# Substitutions in a minibinder against a Methylococcales WYL domain-containing protein

Target sequence: MELTDYIASNRAVAEAVCQRLAHEIDKLGLSATVTYPQYEGSSFELIKDPYTGQQNLCCYWFDQHKRHRLGRLQFNSDGSFYAEYDVSQPHPTKKKWFIESVTAWGQADNMKAEAKLLPMAQ

Starting minibinder: QLSFNFSDEEIKRLAAIFAKEIEAIVAKKGKPPDLDSVNDFLDKPFPGGSVELQRVRGRLKFHILRLLQ

All structures and outcomes described here were predicted by computation, not measured.

## L35F and D43Y

Carrying L35F and D43Y, the binder was predicted to attach less firmly. In helix 2, position 35 moved from target D86 to I99, while Y43 traded a salt bridge with target R69 for packing on R72 and a hydrogen bond to E84. Losing the charge pair may have mattered, but neither substitution was tested alone.

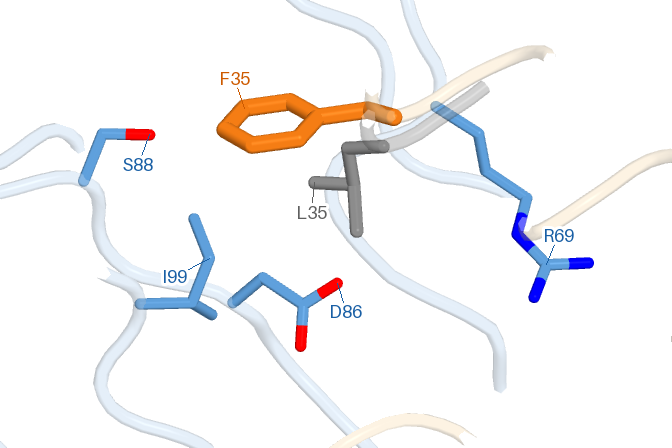
L35F near target R69, D86 and I99, with the old side chain gray, the new one orange and target residues blue. These views use one predicted model apiece and draw its polar contacts as dashes; the text goes by what most predictions agree on, which may be fewer bonds.

## V56Q

With V56Q, predicted binding improved over the starting design, and the substitution was kept. Neither residue at this helix 3 position touched the target steadily, so any benefit was probably indirect. Elsewhere, binder N39 gained a backbone hydrogen bond to target R69, and binder Q69 packed on target P119.

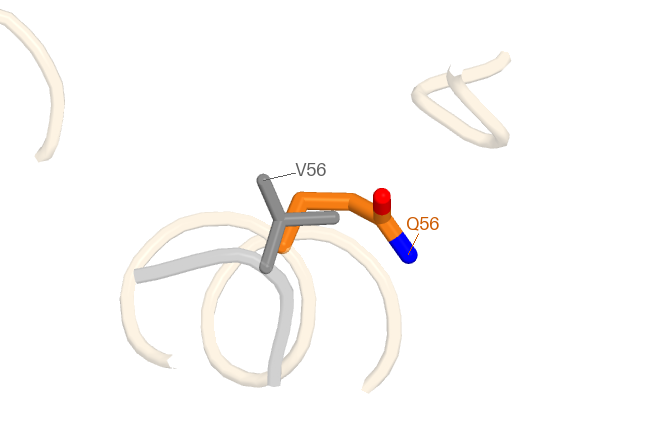
V56Q, with no target residue close enough to be drawn.

## L35V and F62L

Checked in silico, L35V with F62L made little difference and was not retained. V35 still packed on target I99, exchanging Q122 for W97. In helix 3, L62 kept target K116 and exchanged P119 for S101 and L118. These smaller hydrophobic residues apparently redistributed the packing without improving it.

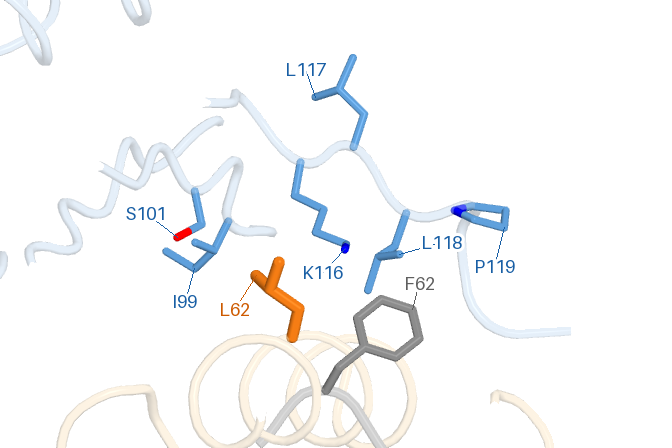
F62L near target S101, K116, L118 and P119.

## R57N

The R57N mutant was predicted to attach far less firmly and had no reliable pose. Binder R57 had lain near target R69 and R72, both of like charge, so its contacts did not explain the loss. Asparagine is a poor helix former and may have unsettled helix 3.

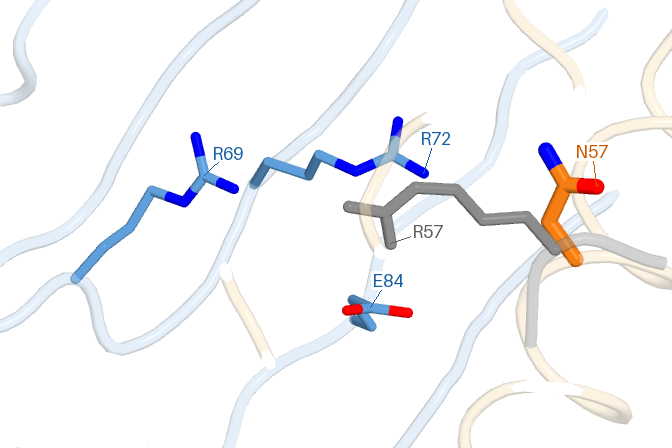
R57N near target R69, R72 and E84.

## R55E and R57G

For R55E with R57G, predicted binding deteriorated sharply, and no dependable pose emerged. In helix 3, R55 had packed on target Y82 and W105 and formed a salt bridge with E114. Glutamate could repel E114 and glycine could loosen the helix, but this mutant did not separate the effects.

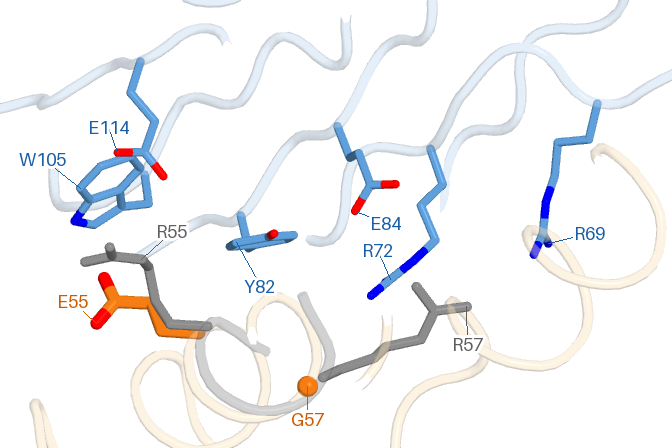
R55E and R57G laid onto the earlier design's pose, near target R69, R72, Y82, W105 and E114.

## R55E

Modelled alone, R55E looked like a downgrade. E55 only grazed target W105, losing the packing on Y82 and the salt bridge with E114. Arginine probably suited this site by offering both a long surface for the aromatic rings and a complementary charge. The milder loss here suggested that R57G had added to the double mutant's decline.

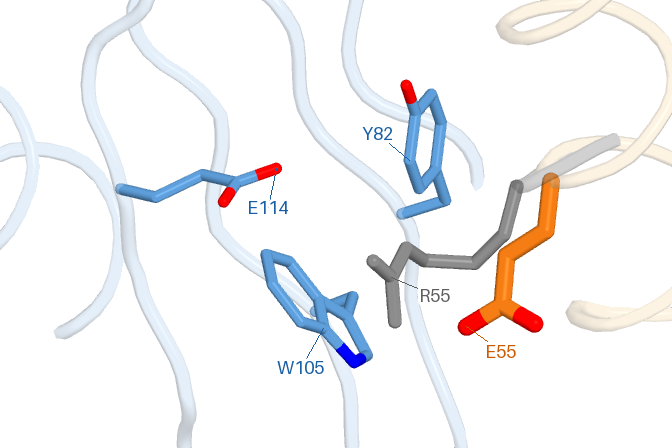
R55E near target Y82, W105 and E114.

## R57A

Carrying R57A, the binder was expected to attach about as firmly as the best design so far, which was retained. A57 made no steady target contact and removed the like-charge proximity to target R69 and R72. Arginine thus seemed dispensable, and the contrast with asparagine and glycine suggested a need for a helix-favoring residue.

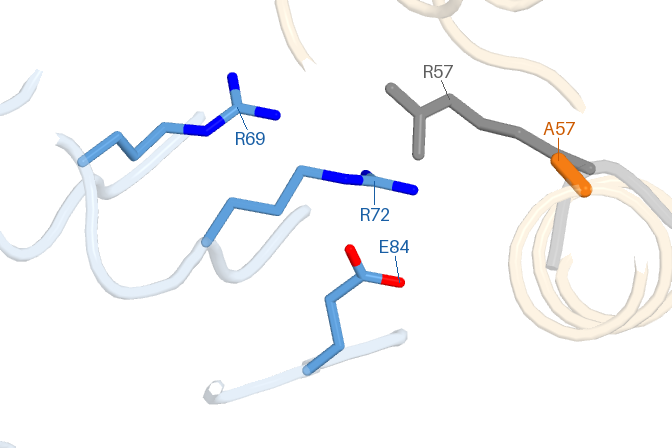
R57A near target R69, R72 and E84.

## P47L

With P47L, predicted binding improved, and the substitution was carried forward. In the loop before helix 3, proline had rested on target P50, whereas leucine packed on target I47. Its longer hydrophobic side chain plausibly fitted this strand residue better, although binder N39 lost its backbone hydrogen bond to target R69.

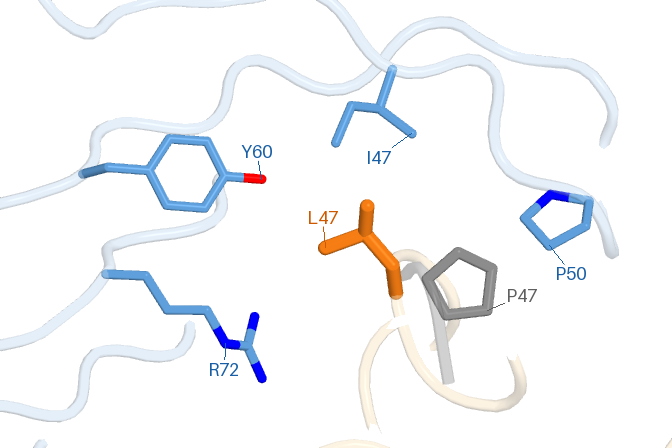
P47L near target I47, P50, Y60 and R72.

## G58F

Checked in silico, G58F looked like an upgrade and was kept. Glycine in helix 3 had scarcely reached target Y82, but phenylalanine packed on target E84, S101, T103, K116 and L118. The ring probably filled vacant space over the target's strands, and replacing glycine may also have steadied the helix.

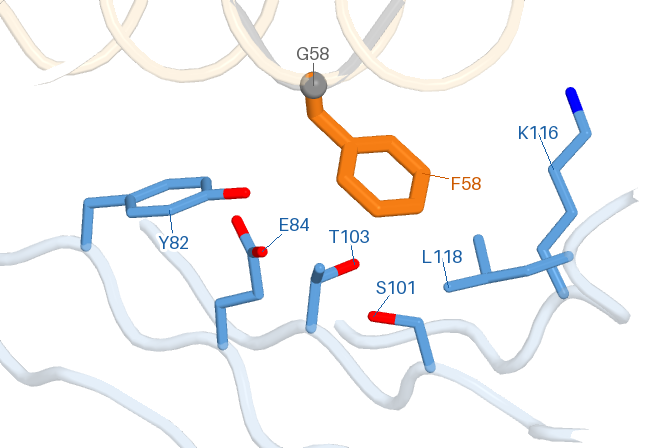
G58F near target Y82, E84, S101, T103, K116 and L118.

## V51R

The V51R mutant was predicted to attach less firmly. Valine, early in helix 3, had packed on target S80, F81 and W105, of which arginine retained only W105. Binder Q54 also lost contact with target Q74. A long, charged side chain apparently fitted this partly aromatic patch less well than a compact hydrophobic one.

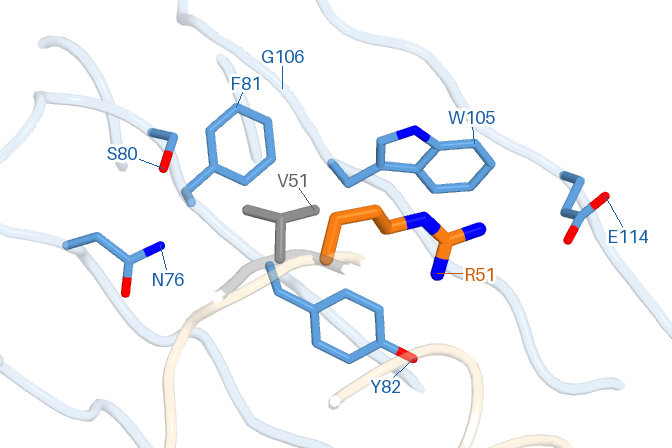
V51R near target S80, F81 and W105.

## N39D and F62V

For N39D with F62V, predicted binding improved, and both were carried forward. In helix 2, D39 lay near the like-charged target E84, while V62 kept target K116 and P119 but lost L118. Neither local change explained the gain, and neither was isolated. The binder loop may have contributed, as P45 and G48 gained backbone hydrogen bonds to target Y51 and N56, respectively, although G49 lost one to target D49.

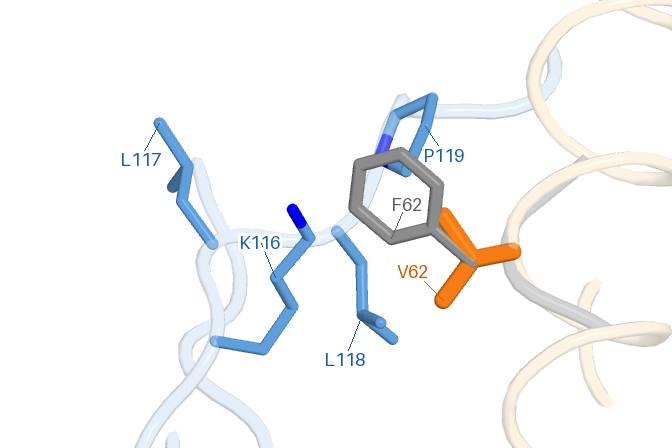
F62V near target K116, L118 and P119.

## V62Y

In the model, V62Y left binding about the same and was not adopted. Tyrosine packed on target K116 and P119 just as valine had, suggesting that extra bulk brought little here.

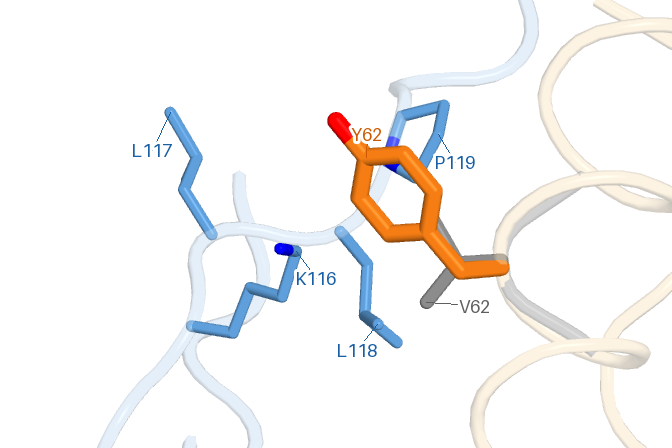
V62Y near target K116, L118 and P119.

## K61A

Carrying K61A, the binder was predicted to attach far less firmly, with no trustworthy pose. K61 in helix 3 had formed a salt bridge with target E84, which alanine could not supply. Because alanine favors helices, the missing long, positive side chain was the likelier cause.

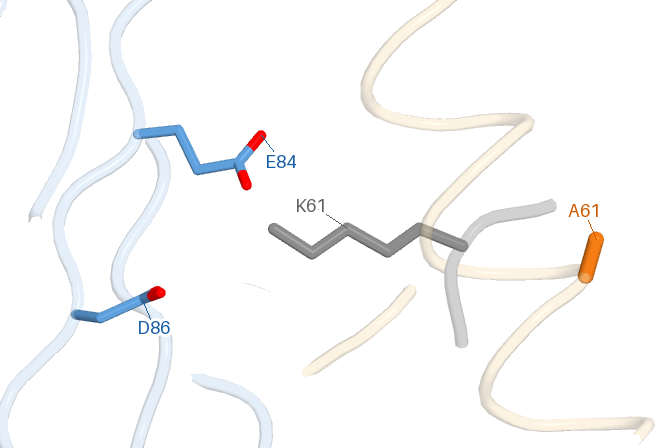
K61A laid onto the earlier design's pose, near target E84 and D86.

## L65S

With L65S, predicted binding remained essentially unchanged, and leucine was retained. Late in helix 3, leucine had packed on target L118 and P119, whereas serine touched M120. New contacts, including a backbone hydrogen bond between binder L35 and target A121, may have offset the lost hydrophobic packing.

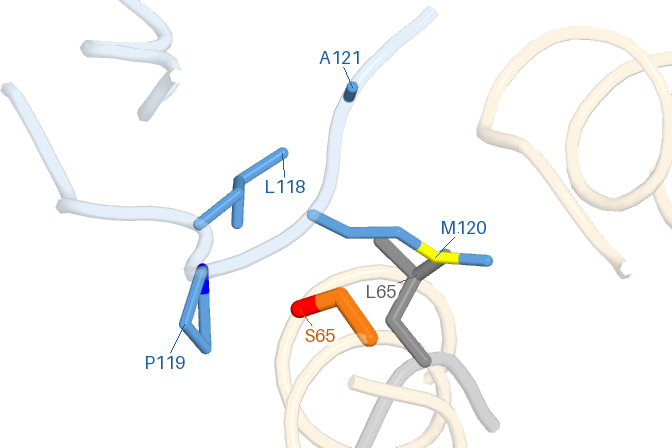
L65S near target L118, P119, M120 and A121.

## D36N and S50Q

Checked in silico, D36N with S50Q looked like a downgrade. In helix 2, N36 kept the hydrogen bond to the backbone of target R69 but lost that to H68. Q50, like the serine before it, only brushed target N76, and the binder loop lost its backbone hydrogen bonds to target Y51 and N56. Either substitution could have been responsible.

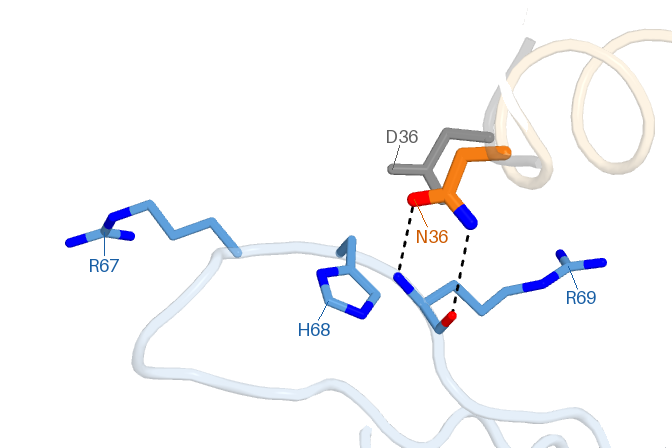
D36N near target R67, H68 and R69.

## F58Y

The F58Y mutant was expected to attach about as firmly as the best design so far and was not kept. Tyrosine preserved most of the ring's packing, adding a hydrogen bond to target S101 but losing L118. The shared aromatic ring seemed to matter more than the hydroxyl.

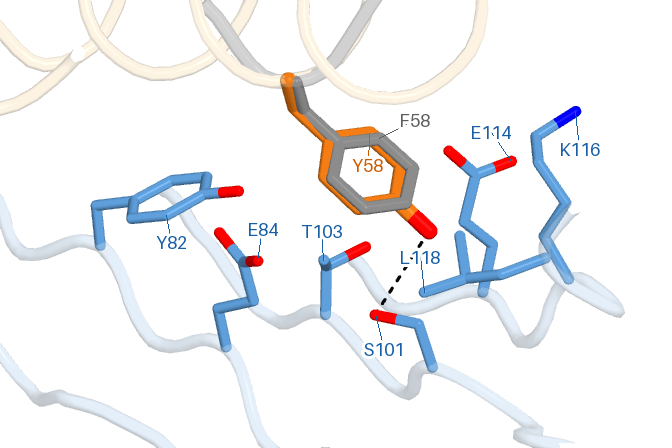
F58Y near target E84, S101, T103, K116 and L118.

## F4Q

For F4Q, predicted binding was essentially unchanged, and phenylalanine was retained. F4, in the N-terminal loop, had packed on target Y51, whereas glutamine made no steady contact. This aromatic pairing apparently contributed little.

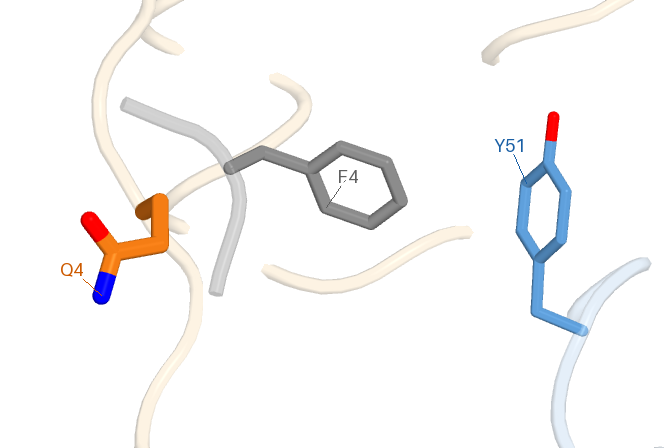
F4Q near target Y51.

## Final design and target preferences

The best design overall combined N39D, P47L, V56Q, G58F and F62V. It had a confidently modelled interface and was predicted to bind far better than the starting design.

Final sequence: QLSFNFSDEEIKRLAAIFAKEIEAIVAKKGKPPDLDSVDDFLDKPFLGGSVELQRQRFRLKVHILRLLQ

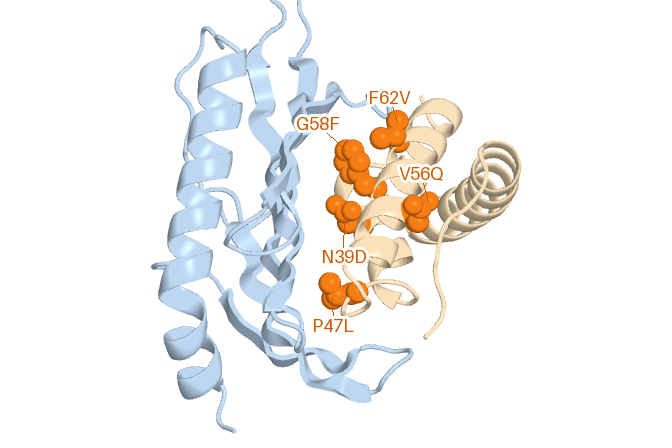
The final complex, with the target pale blue, the binder pale orange and side chains that differ from the start as orange spheres.

The predictions favored an interface carried mainly by binder helix 3 lying across the target's strands. They favored a compact hydrophobic residue at binder position 51 against target F81 and W105, arginine at 55 against Y82, W105 and E114, an aromatic ring at 58 over S101, T103 and K116, and lysine at 61 opposite E84. Outside this helix, they favored leucine at 47 against target I47. Aspartates at 36 and 43, facing target H68 and R69, also seemed worth keeping, although each was changed only alongside another substitution.

Binder positions 4, 62 and 65 tolerated the alternatives tried, and glutamine was preferred to valine at 56 despite making no steady contact. The predictions argued against arginine at 51, an acidic residue at 55, removal of the lysine at 61, and poor helix formers at 57.